The target is probable ubiquitin-conjugating enzyme E2 18, from Brassicaceae.

Target sequence: MTSSSSPSRKALSKIACNRLQKELSEWQVNPPTGFKHRVTDNLQKWVIEVTGAPGTLYANETYNLQVEFPQHYPMEAPQVIFVPPAPLHPHIYSNGHICLDILYDSWSPAMTVSSVCISILSMLSSSPEKQRPTDNDRYVKNCKNGRSPKETRWWFHDDKV

Starting minibinder: NKIKAILEEKVKELLKELKKEGGSSRVIKLLEQFLEVLKEVDDEEDLKEVVEYYKEKFSKNPDFSEIIEEFFDYMLDLLESQ

All structures and binding effects described here are computed, and none has been measured.

What happens when the binder takes Val37Arg + Tyr54Leu?

Prediction: It ranks far worse than the start, which remains the working design. Binder Val37 and Tyr54 both rest against target Met75, and Val37 also meets target Pro109. The variant has no reliable bound position. A charged arginine and a smaller leucine may both suit this nonpolar patch poorly.

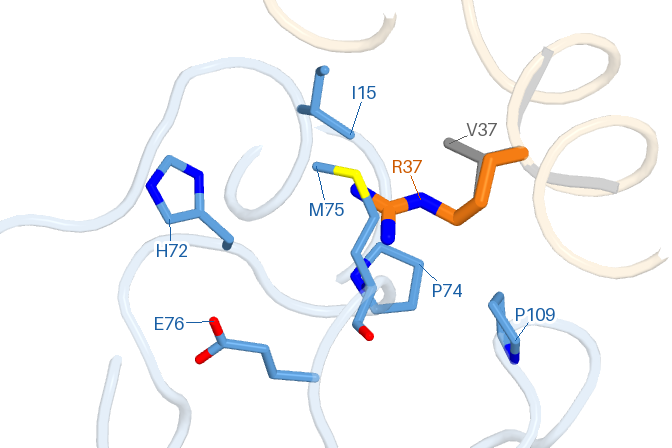
Val37Arg overlaid on the earlier pose near target Met75 and Pro109, with the old side chain gray, the new one orange and target residues blue. Throughout, dashed lines are the polar contacts of just the one model drawn; only those that persist from model to model count as bonds in the text.

How does Glu36Ala + Tyr53Leu fare?

Prediction: The modelled interaction gets much weaker, with no clear placement on the target. Binder Glu36 only grazes target Ala110, whereas Tyr53 lies against target His72, Met75 and Glu76 and hydrogen-bonds to the last. Losing that broad ring is the likelier cause.

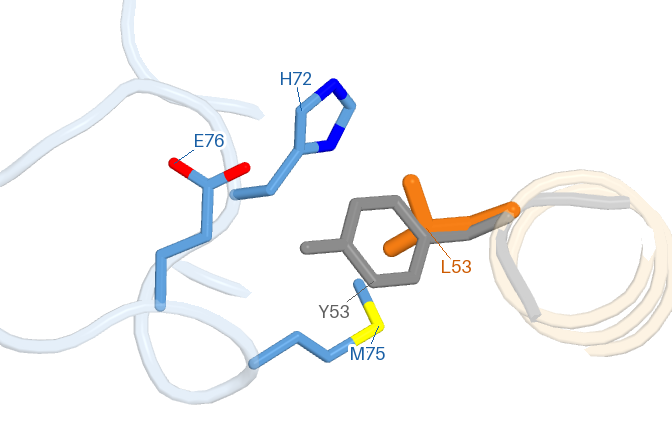
Tyr53Leu superimposed on the earlier pose, beside target His72, Met75 and Glu76.

What about Glu40Phe + Asp43Glu + Glu49Gln + Tyr54Ile?

Prediction: The predicted effect is strongly negative, and the complex becomes uncertain. Binder Glu40 forms a salt bridge, a pairing of opposite charges, with target Arg19, which phenylalanine cannot do. The ring beside target Met75 also goes, so several losses may add up.

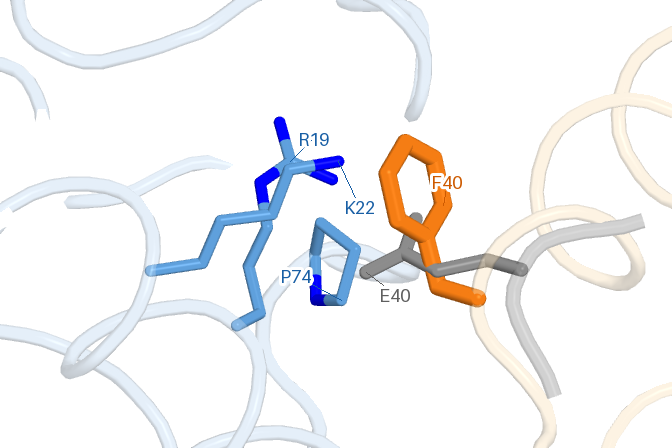
Glu40Phe on the earlier pose, near target Arg19, Lys22 and Pro74.

Where does Glu40Gly + Asp43Asn + Tyr53Arg + Tyr54Phe land?

Prediction: It ranks far worse, and no dependable binding geometry emerges. The edits remove acids that pair with target Arg19 and Lys14 and alter both tyrosines on target Met75. Even the mild-looking Tyr54Phe cannot be judged separately in this company.

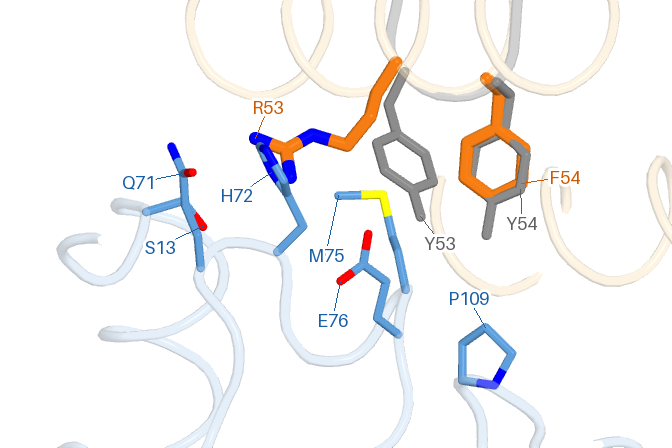
Tyr53Arg + Tyr54Phe on the earlier pose, with target His72, Met75 and Glu76.

What does Lys29His + Glu49Ser do?

Prediction: This pair is expected to reduce affinity. Binder Lys29 hydrogen-bonds to the backbone of target Asp105, while Glu49 brushes target Ser13, Ile15 and His72. Neither replacement keeps a lasting contact, perhaps because both are shorter.

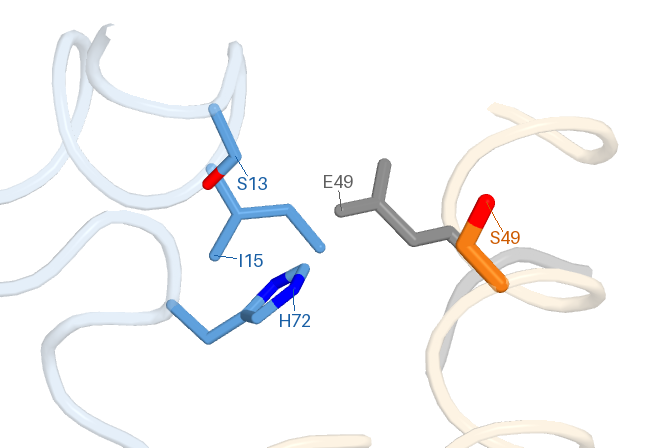
Glu49Ser beside target Ser13, Ile15 and His72.

How does the binder respond to Asp43Tyr + Val50Ile?

Prediction: Its modelled interaction gets far weaker, and its placement is doubtful. Tyrosine cannot replace the salt bridge from the binder's loop residue Asp43 to target Lys14. Isoleucine may also crowd the spot where binder Val50 meets target Met75.

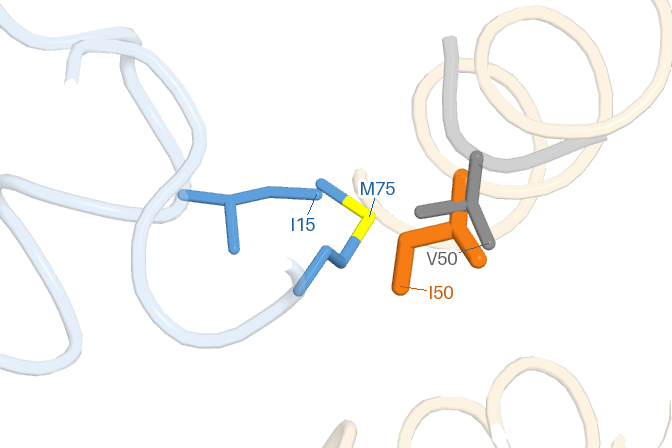
Val50Ile with target Ile15 and Met75.

What comes of Val41Phe + Tyr54Glu?

Prediction: A large drop in affinity is expected. Binder Val41 sits against target Ile15, where phenylalanine could be too bulky, and glutamate would bring a charge beside target Met75. Without a trustworthy model of the new complex, both explanations are tentative.

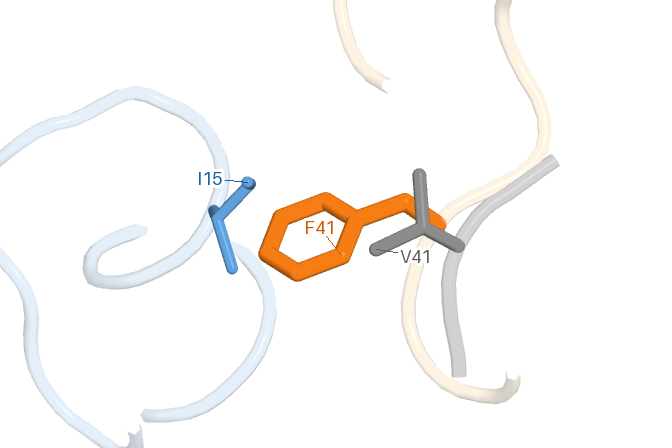
Val41Phe overlaid on the earlier pose at target Ile15.

And Val37Asn + Lys57Arg?

Prediction: This round ranks far worse. Binder Asn37 still touches target Met75 and Pro109, while Arg57 loses a faint contact with Met75. Binder Glu36 and Glu40 now meet target Pro109 in place of binder Gln33, and Glu36 hydrogen-bonds to target Ser108. These contacts hardly explain so large a drop, though burying a polar amide against nonpolar groups may be costly.

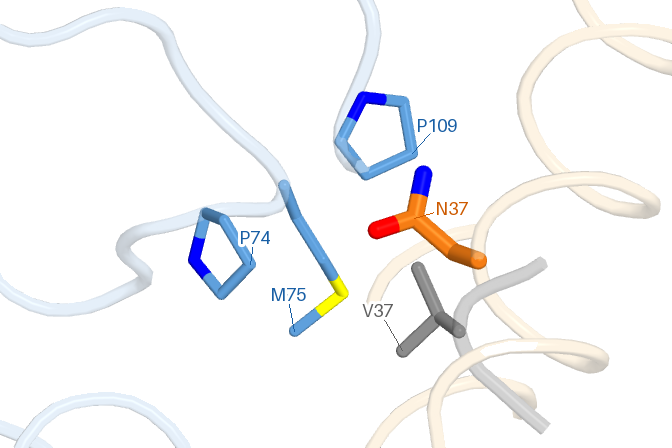
Val37Asn against target Pro74, Met75 and Pro109.

What follows from Glu36Asn + Glu40Ala + Asp43Ser + Asp46Ile?

Prediction: The predicted effect is sharply negative, with no settled bound arrangement. Binder Glu40 pairs with target Arg19, and binder Asp43 and Asp46 with target Lys14. Removing these acids probably leaves that positively charged helix without partners.

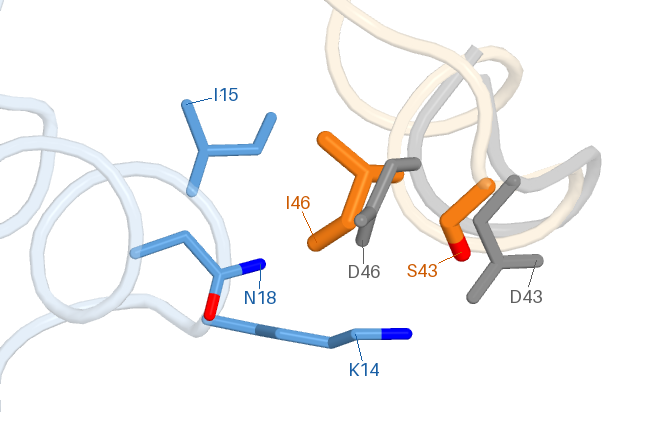
Asp46Ile + Asp43Ser on the earlier pose, near target Lys14, Ile15 and Asn18.

How does Lys29Ser + Glu36Asp + Glu49Leu + Lys57Gln compare?

Prediction: It ranks much worse and cannot be placed reliably. Of the original residues, only binder Lys29 has a firm contact, its hydrogen bond to target Asp105. Losing it may matter, but the contacts do not fully account for the result.

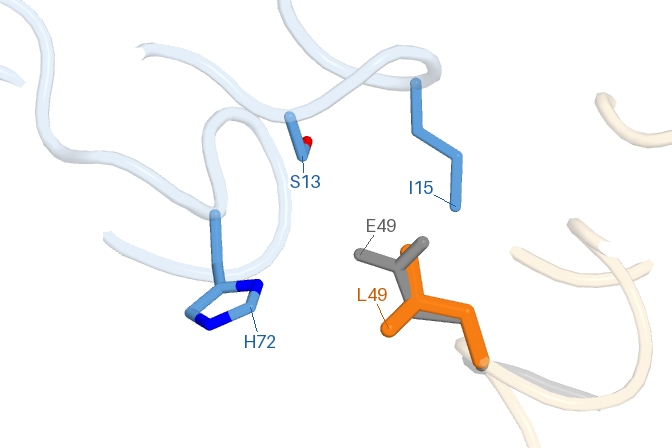
Glu49Leu superimposed on the earlier pose, with target Ser13, Ile15 and His72.

What does Val37Met + Glu49Tyr bring?

Prediction: The pair is expected to enhance affinity, and the variant becomes the working design. Binder Met37 keeps target Met75 and Pro109 and reaches Pro74 too. Where glutamate only skimmed the surface, binder Tyr49 settles against target Ile15, His72 and Met75 and hydrogen-bonds to His72. Binder Val50 loses its close contact with Met75. Broader nonpolar coverage plausibly explains the gain, though neither edit can be credited alone.

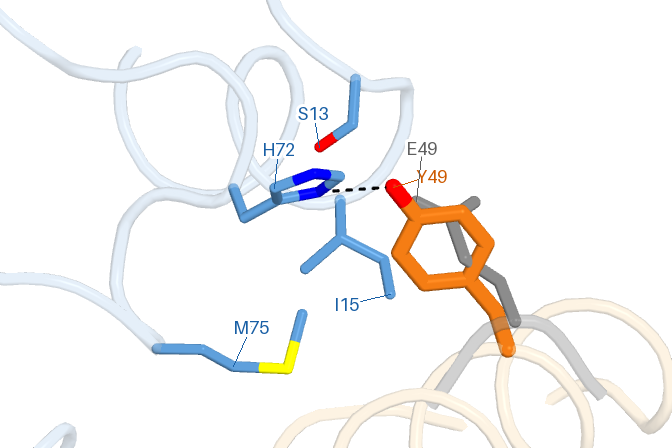
Glu49Tyr among target Ser13, Ile15, His72 and Met75.

What is the effect of Val11Thr + Ser25Lys + Glu36Ile + Tyr53Phe?

Prediction: The variant ranks better, so all four edits join the working design. Binder Ile36 adds target Pro109 to an existing contact with Ala110. Binder Phe53 still lies against target His72, Met75 and Glu76 but gives up the hydrogen bond, suggesting that the ring matters more than the hydroxyl. Binder positions 11 and 25 make no persistent target contact before or after.

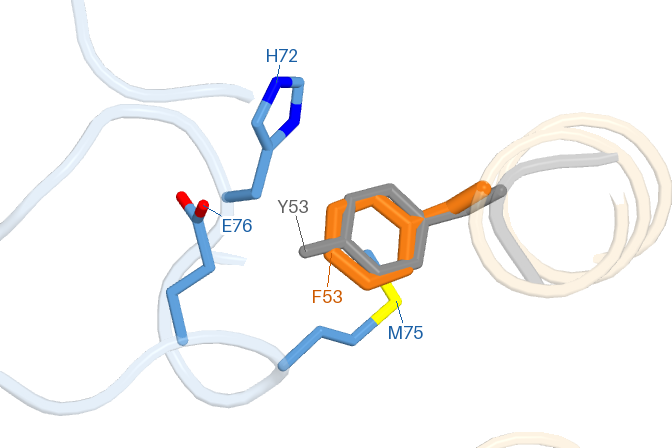
Tyr53Phe beside target His72, Met75 and Glu76.

Where does Val50Ala + Tyr54Gln lead?

Prediction: The modelled interaction gets much weaker, and the bound position is unclear. Binder Val50 now only grazes target Ile15 and Met75, but Tyr54 still leans on Met75. Both edits remove nonpolar surface, which could affect the interface or the binder's own fold.

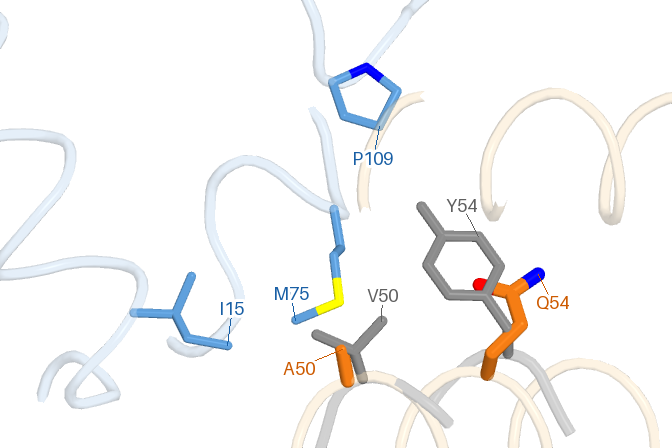
Tyr54Gln + Val50Ala near target Ile15, Met75 and Pro109.

What happens with Tyr54Ser + Lys57Phe?

Prediction: Affinity is expected to fall steeply. Binder Ser54 loses the tyrosine's contact with target Met75, and Phe57 finds no consistent partner on the target. A ring about one helical turn away apparently cannot substitute for the original.

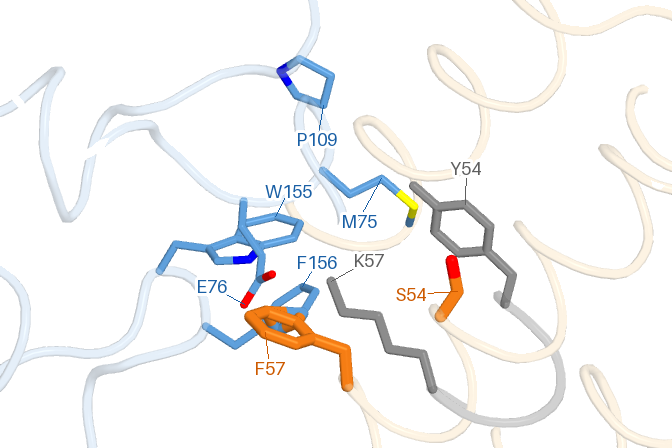
Tyr54Ser + Lys57Phe with target Met75, Glu76, Pro109, Trp155 and Phe156.

How about Asp43Ser + Asp46Asn + Phe53Val + Tyr54Leu?

Prediction: This combination ranks far worse. Both salt bridges to target Lys14 disappear, although binder Asn46 still touches target Ile15. Binder Val53 and Leu54 keep contact with target Met75, but Val53 no longer reaches Glu76. Lost charge pairing and smaller side chains may each contribute.

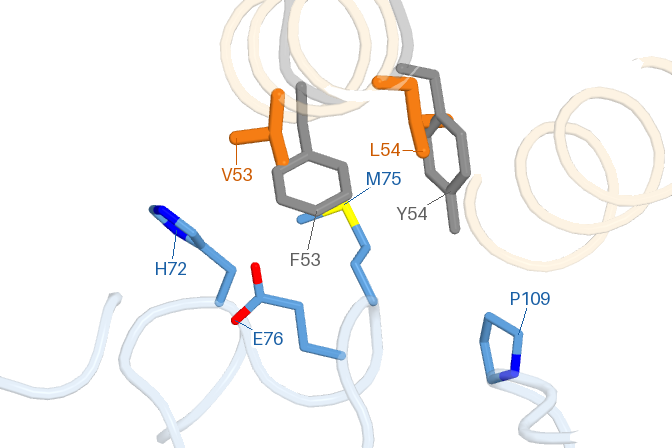
Phe53Val + Tyr54Leu near target His72, Met75, Glu76 and Pro109.

What do we get from Gln33Asn + Asp43Glu?

Prediction: The predicted effect is roughly neutral, and the working design is unchanged. Binder Asn33 stays against target Pro109 but lacks the hydrogen bond that Gln33 now makes to the backbone of target Trp107. Binder Glu43 preserves the salt bridge to target Lys14, suggesting that charge matters more than length there.

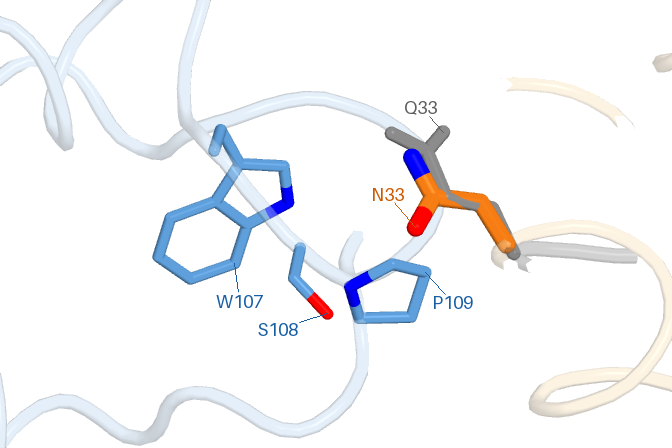
Gln33Asn beside target Trp107, Ser108 and Pro109.

How does Val41Leu + Glu45Gly + Asp46Ala + Val50Phe turn out?

Prediction: It ranks much worse, with no convincing complex. Alanine cannot keep the salt bridge from binder Asp46 to target Lys14. Larger side chains at binder positions 41 and 50 may crowd target Ile15, and glycine may loosen the binder's third helix.

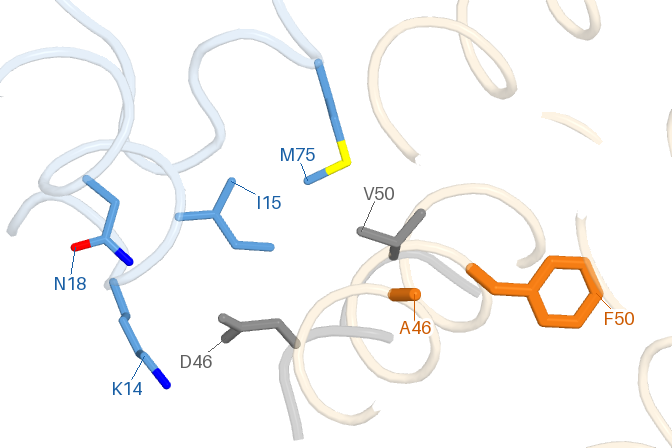
Asp46Ala + Val50Phe on the earlier pose, near target Lys14, Ile15 and Met75.

The best design overall ranks better than the start and has a confidently predicted interface. It carries Val11Thr + Ser25Lys + Glu36Ile + Val37Met + Glu49Tyr + Tyr53Phe.

Final sequence: NKIKAILEEKTKELLKELKKEGGSKRVIKLLEQFLIMLKEVDDEEDLKYVVEFYKEKFSKNPDFSEIIEEFFDYMLDLLESQ

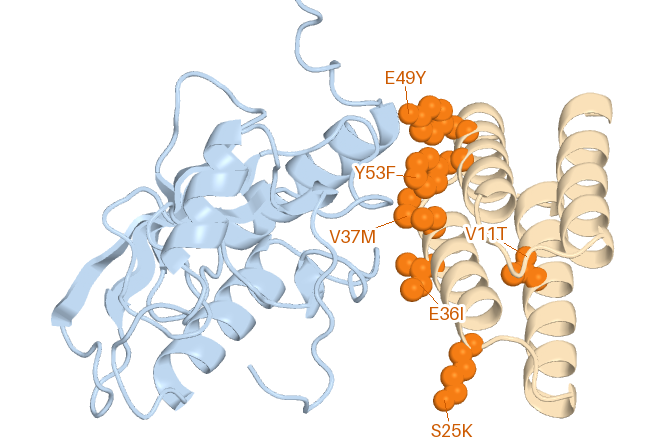
The final complex, with the target pale blue, the binder pale orange and side chains that differ from the start as orange spheres.

The predictions favor a binder that covers target Met75, Pro74 and Pro109 with nonpolar side chains. On the binder, that means Ile36 and Met37 in the second helix and aromatic rings at 49, 53 and 54 in the third. Tyr49 also hydrogen-bonds to target His72, while phenylalanine appears sufficient at 53.

Around that patch, they favor acids at binder position 40 for target Arg19 and at 43 and 46 for target Lys14, with either aspartate or glutamate at 43. Binder Val41 covers target Ile15, and binder Lys29 reaches the backbone of target Asp105.

They disfavor removing those acids, replacing Lys29 or Tyr54, putting a polar residue at 37, losing the ring at 53, and swapping the valines at 41 and 50. Every round combines edits, so these preferences for individual positions remain inferences.